Nanobody variants against a cupin type-2 domain-containing protein

The starting design is a nanobody (VHH) that sits across a helix and a strand of its target, a cupin type-2 domain-containing protein from Bacillaceae. All structures and outcomes here are computed predictions, plausible but not confirmed by measurement.

Target sequence: MDVKKASIKKGVGGKFEEVIKELLPAYTGYVEVQHDIAFQTHPSHTHPTDEILHILEGSIYFTVERDTVLCQAGDRIHLPKQTVHSSKAGPDGCTYVISILK

Starting nanobody: QWQLVESGGGLVQAGGSLRLSCTASGFTFPINLMGWYRQTAGNEREWVAAITSSGSDDYADSVKGRFTISRDNAKNTVYLQMNSLKPEDTAVYYCAAVTQDRENPNSYKIYWGQGTPVTVSS

Numbering is sequential along each chain and follows no antibody scheme. CDR1 and CDR2 cover the helix: binder N32 and S53 hydrogen-bond to target E17, binder S56 bonds to target E18 and K21, and binder L33 rests against target I20 and K21. CDR3 follows the strand, with binder N106 and Y108 pairing backbone to backbone with target V33 and V31, respectively. Each step mutates the parent sequence, meaning the best design so far, and is compared with it.

Step 1. N32Y replaces the CDR1 asparagine that lies against target E17 and hydrogen-bonds to it. Predicted affinity is much lower, and the mutation is dropped. The variant cannot be placed reliably on the target, so its contacts are unknown; a large ring is probably a poor substitute for the small amide beside the glutamate.

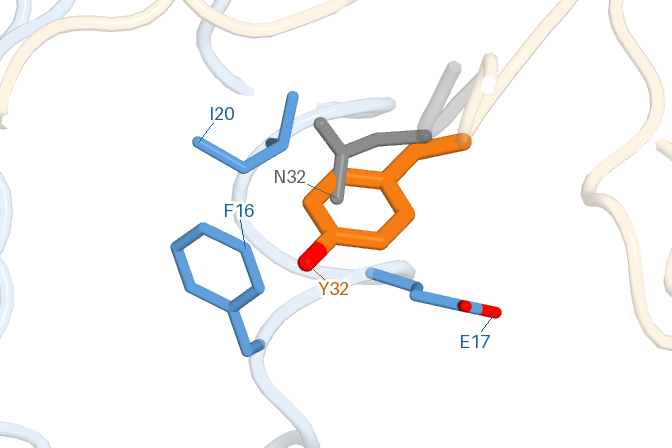
N32Y beside target F16, E17 and I20, with the old side chain in gray, the new one in orange and target residues in blue. Dashes in these pictures mark polar contacts in a single prediction; the description keeps to bonds found in a majority of the models.

Step 2. N106M/Y108R changes two CDR3 residues that pair with the target strand, of which Y108 also presses against target F16 and V33. The pair is predicted to be very harmful and is discarded. No dependable binding mode emerges. A charged arginine may suit that hydrophobic patch badly, though the two effects cannot be separated.

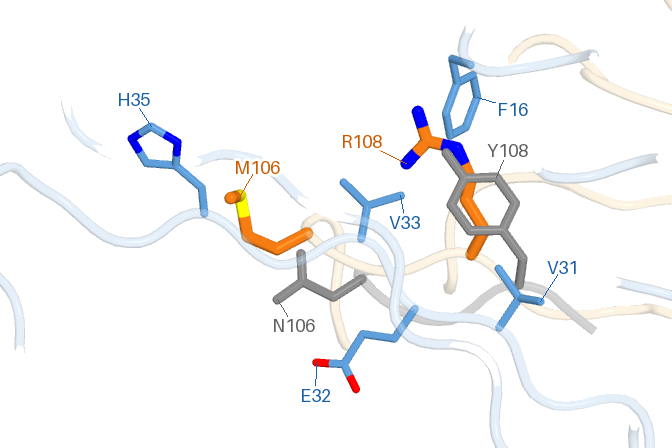
N106M/Y108R with target F16, V31, E32, V33 and H35.

Step 3. L33Q alters the CDR1 leucine resting on target I20 and K21. The parent sequence stays, as predicted affinity is far lower. The modelled complex is too uncertain to read, but a polar amide plausibly makes a poor partner for isoleucine and the hydrocarbon stem of lysine.

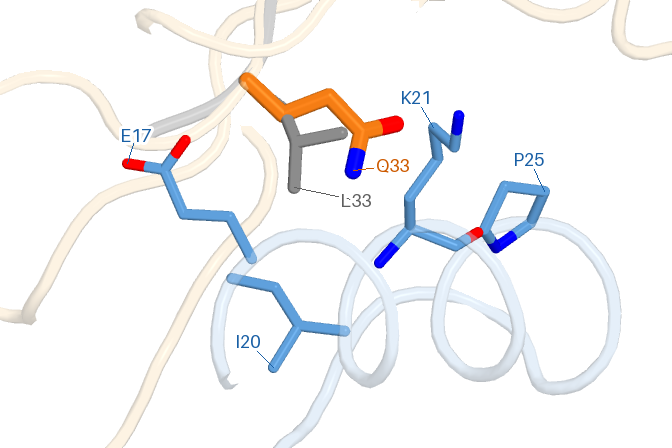
L33Q laid onto the parent's pose, near target E17, I20, K21 and P25.

Step 4. D57W puts tryptophan in place of a CDR2 aspartate that only grazes target K21. It is predicted to be very harmful and is not kept. No trustworthy pose results, and the old contact explains little; the bulky ring may disturb the loop's shape.

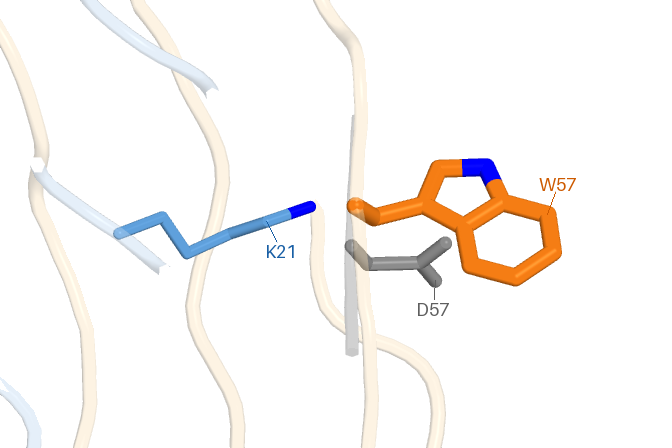
D57W next to target K21.

Step 5. S53N/Y108L changes the CDR2 serine that hydrogen-bonds to target E17 and the CDR3 tyrosine lying on target F16 and V33. Predicted affinity is lower, so neither is retained. The variant's placement is uncertain. Lengthening the serine, removing the aromatic ring or both could be responsible.

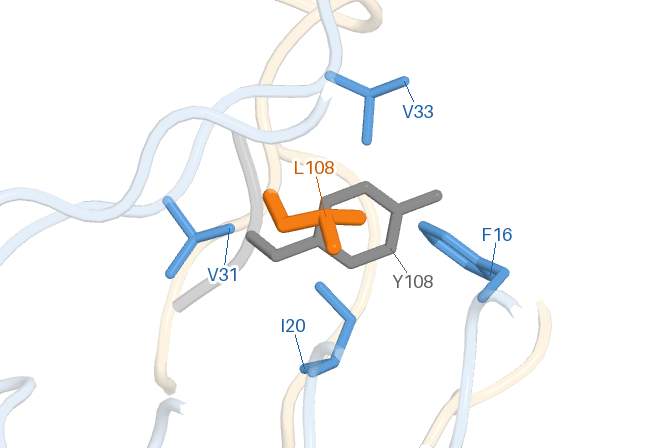
Y108L among target F16, I20, V31 and V33.

Step 6. Y108F removes just the hydroxyl from the ring that contacts target F16 and V33. The mutation is predicted to be harmless, but with no clear gain the parent sequence stands. Phenylalanine keeps those contacts and the backbone bond to target V31, which it now also leans on, while binder V98 loses touch with target L24. The hydroxyl appears dispensable.

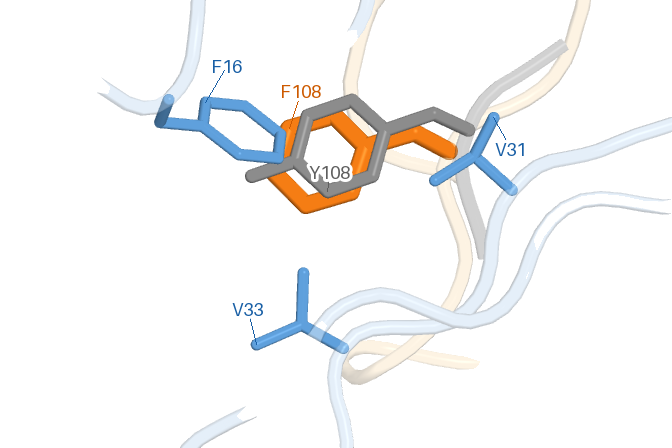
Y108F with target F16, V31 and V33.

Step 7. N32K/S56E introduces charges at two hydrogen-bonding positions, the first facing target E17 and the second target E18 and K21. Predicted affinity is much lower, and both are dropped. There is no reliable pose to inspect. Although opposite charges are available on the helix, these longer side chains may not fit where the short ones bond.

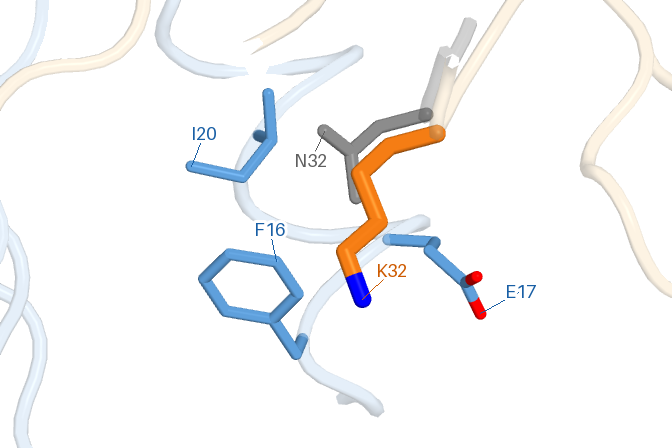
N32K near target F16, E17 and I20.

Step 8. T52M exchanges the CDR2 threonine that sits against target E17 and K21. This is predicted to be harmful, so threonine stays. Methionine contacts target E17 and E18 instead, and the hydrogen bonds from binder N32 to target E17 and binder S56 to target E18 disappear. The longer chain seems to unsettle its neighbours.

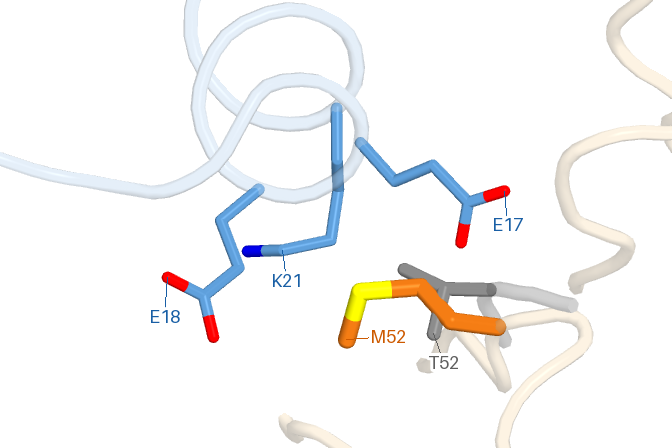
T52M beside target E17, E18 and K21.

Step 9. S107I replaces a CDR3 serine in only glancing contact with target Y30, V31 and E32. Predicted affinity is higher, and the variant becomes the parent sequence. Isoleucine lies against target Y30 and E32, and binder framework residue E44 gains a contact with target Y27. A β-branched hydrophobic residue probably helps both by covering the Y30 ring and by favouring an extended backbone.

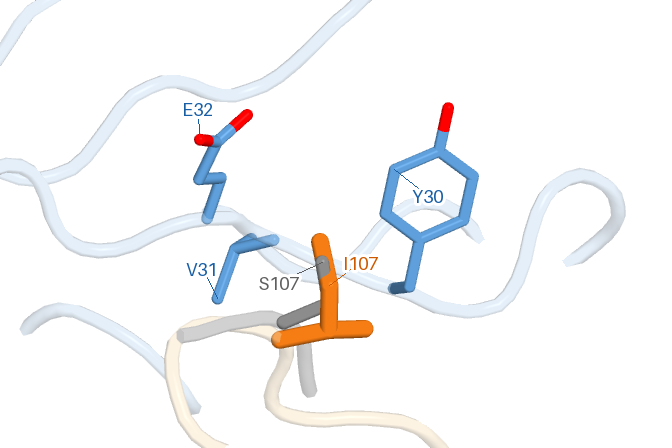
S107I alongside target Y30, V31 and E32.

Step 10. N32M/Y108L changes the asparagine bonded to target E17 and the tyrosine over target F16 and V33. Together they are predicted to be very harmful, and neither carries forward. Methionine touches target F16, E17 and I20 but makes no hydrogen bond. Leucine keeps the backbone pairing and contacts target F16, I20, V31 and V33, while binder E44 leaves target Y27. Broader hydrophobic contact apparently cannot make up for losing the bond, the ring or both.

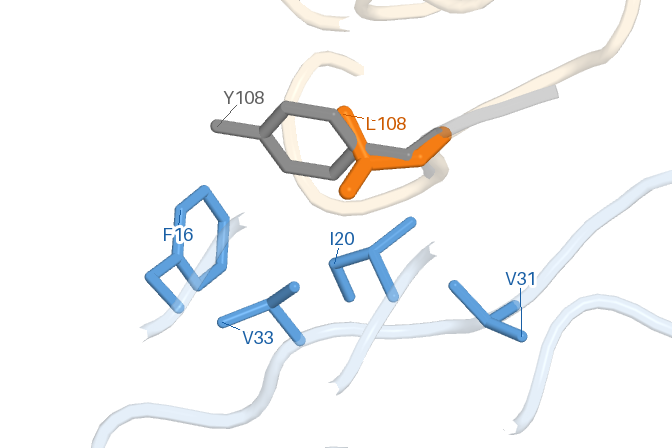
Y108L with target F16, I20, V31 and V33.

Step 11. D58E lengthens by one carbon the CDR2 aspartate that rests on target K21. Predicted affinity is lower, leaving the parent sequence unchanged. Glutamate keeps the contact and adds a salt bridge to that lysine, so the contacts do not explain the result. In general, an ion pair need not repay the cost of ordering and desolvating its side chains.

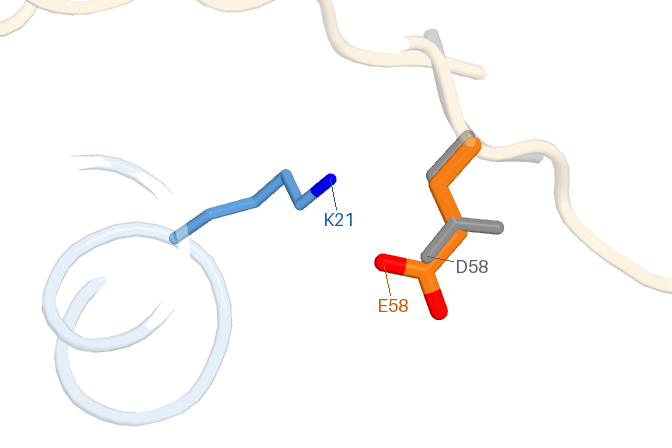
D58E next to target K21.

Step 12. I110Y alters a CDR3 isoleucine that, in the current parent, touches target L24 and G29 and shares a backbone hydrogen bond with the latter. With predicted affinity far lower, the mutation is set aside. The variant finds no convincing position on the target, perhaps because tyrosine is too large to sit where the two backbones meet.

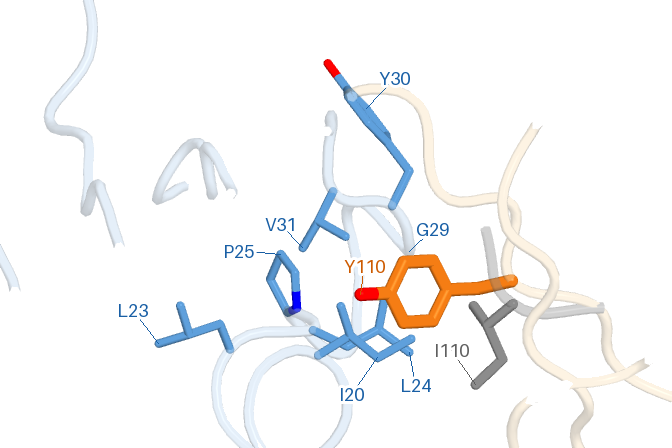
I110Y laid onto the parent's pose, among target I20, L23, L24, P25, G29, Y30 and V31.

Step 13. D57G removes the CDR2 side chain at a position that just brushes target K21. It is predicted to be helpful and joins S107I in the parent sequence. Glycine makes no lasting target contact, binder D58 eases away from target K21, and binder E44 loses target Y27. These contacts do not account for the gain; glycine may let the loop turn with less strain, which would also fit the result with tryptophan.

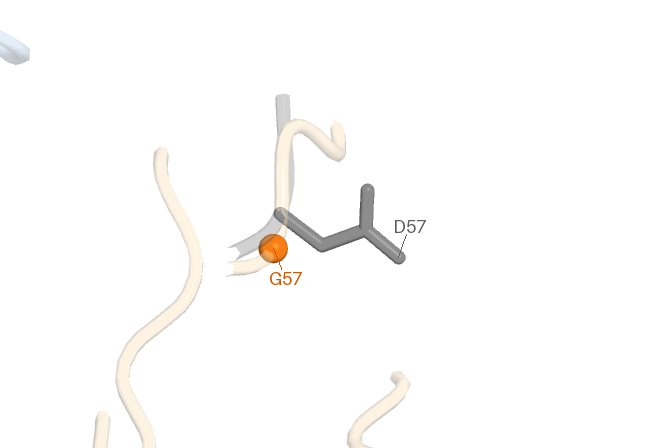
D57G, with no target residue close enough to be drawn.

Step 14. D58S/R102P replaces an aspartate that now only skims target K21 and a CDR3 arginine with no persistent target contact. Predicted affinity is higher, and both mutations enter the parent sequence. Serine settles against target K21, while proline has no steady partner. A short residue may fit position 58 better, or proline may stiffen CDR3, but neither can be credited alone.

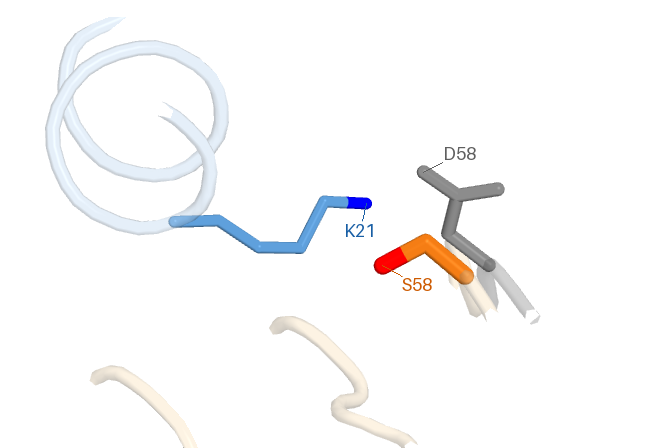
D58S beside target K21.

Step 15. V98Y enlarges the CDR3 valine that contacts target L24. The change is predicted to be very harmful and is dropped. Tyrosine reaches target I20 and V31 and hydrogen-bonds to the backbone of the latter, but gives up target L24. The site probably suits a compact side chain, whatever new contacts a larger one can make.

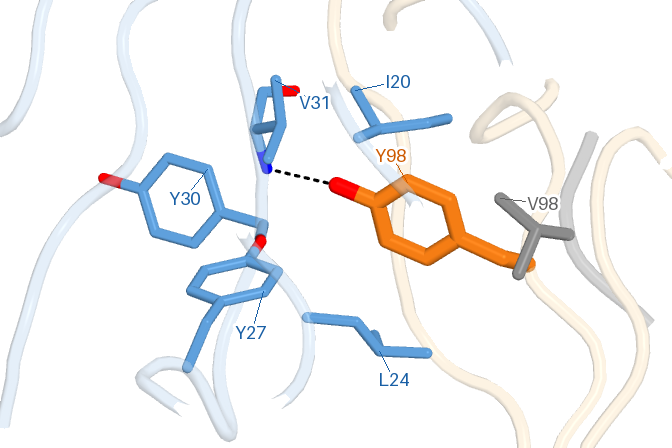
V98Y among target I20, L24, Y27, Y30 and V31.

Step 16. L33W swaps the leucine that now lies against target E17, I20 and K21. Predicted affinity is much lower, so leucine remains. Tryptophan contacts target K21 and L24, while binder N32 meets target I20 and loses its hydrogen bond to target E17. The large ring likely pushes CDR1 out of position on the helix.

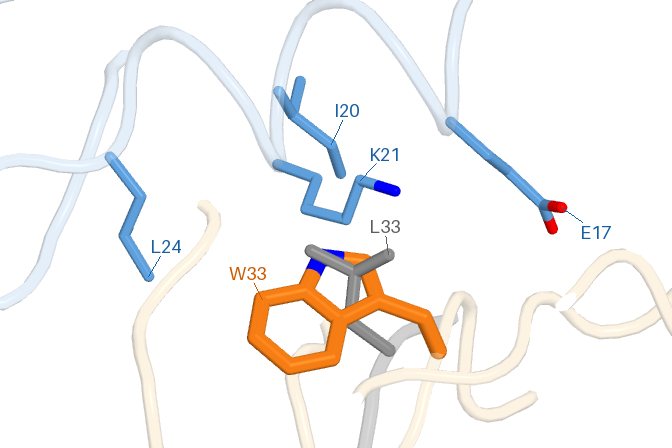
L33W with target E17, I20, K21 and L24.

Step 17. S53F replaces the serine that bonds to target E17 through both backbone and side chain. It is predicted to be very harmful, and the parent sequence holds. Both bonds vanish, and phenylalanine hardly reaches the glutamate. Losing the backbone bond too suggests that the ring keeps this part of CDR2 from approaching closely.

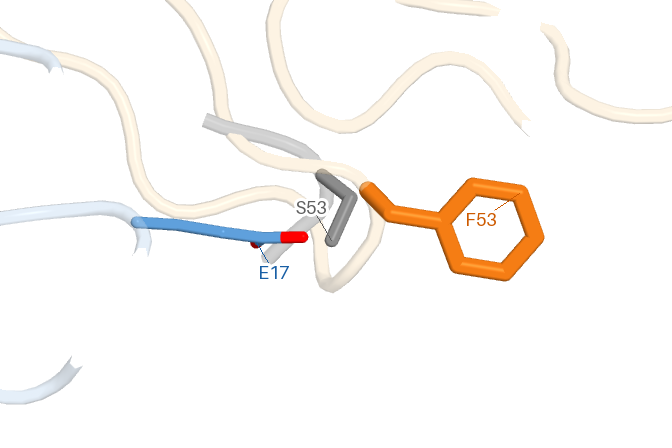
S53F near target E17.

Step 18. I107V trims the isoleucine lying on target Y30 and E32. Predicted affinity is about the same, and the parent sequence keeps isoleucine. Valine holds on to target Y30 but not E32, which suggests that the tyrosine contact and the branched shape are what matter here.

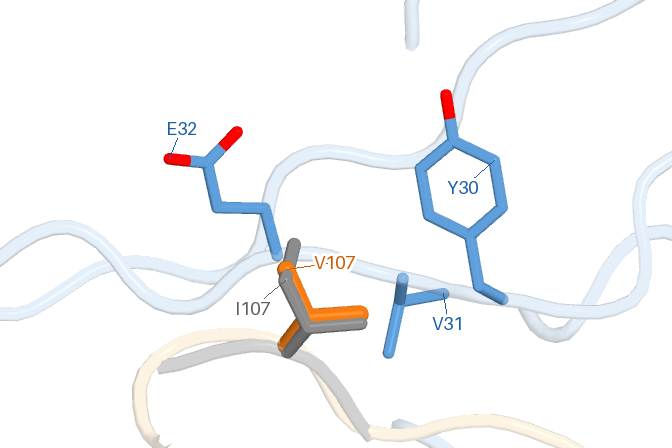
I107V alongside target Y30, V31 and E32.

Step 19. T52N puts an amide in place of the threonine against target E17 and K21. Predicted affinity is far lower, and the mutation is not adopted. Asparagine touches only target E17. Binder S56 loses its bond to target E18, and in CDR3, K109 and I110 lose their packing with target Y30 and G29. As with methionine, giving up threonine's fit against target K21 seems to disturb the wider interface.

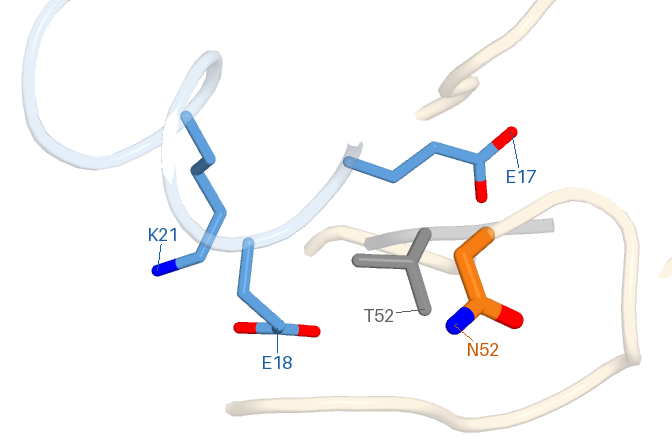
T52N beside target E17, E18 and K21.

The best design overall is the one from step 14. It carries D57G/D58S/R102P/S107I, its interface is modelled with confidence, and its predicted affinity is much higher than that of the starting design.

Final nanobody: QWQLVESGGGLVQAGGSLRLSCTASGFTFPINLMGWYRQTAGNEREWVAAITSSGSGSYADSVKGRFTISRDNAKNTVYLQMNSLKPEDTAVYYCAAVTQDPENPNIYKIYWGQGTPVTVSS

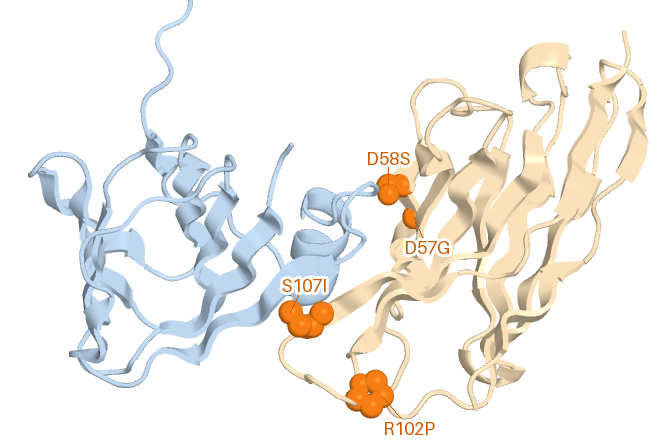
The whole final complex, with the target in pale blue, the binder in pale orange and the side chains that differ from the start as orange spheres.

On the helix, the predictions favour small polar side chains that hydrogen-bond to the target's glutamates: binder N32 and S53 for target E17, and binder S56 for target E18. Beside them, binder L33 supplies a medium-sized hydrophobic group for target I20 and K21, and binder T52 a compact branched one for target E17 and K21. Glycine is preferred at binder position 57, while S58 and P102 are supported only as a pair.

Along the strand and the loop before it, the predictions favour a CDR3 that pairs its backbone with the target through binder N106, Y108 and I110. It does best with isoleucine or valine at 107 over target Y30, tyrosine or phenylalanine at 108 against target F16 and V33, and the aliphatic V98 and I110 against target L24. The changes to avoid are large aromatic residues at binder positions 32, 33, 53, 57, 98 and 110, a polar residue at 33, methionine or asparagine at 52, and longer charged side chains facing the helix, even where they can form a salt bridge.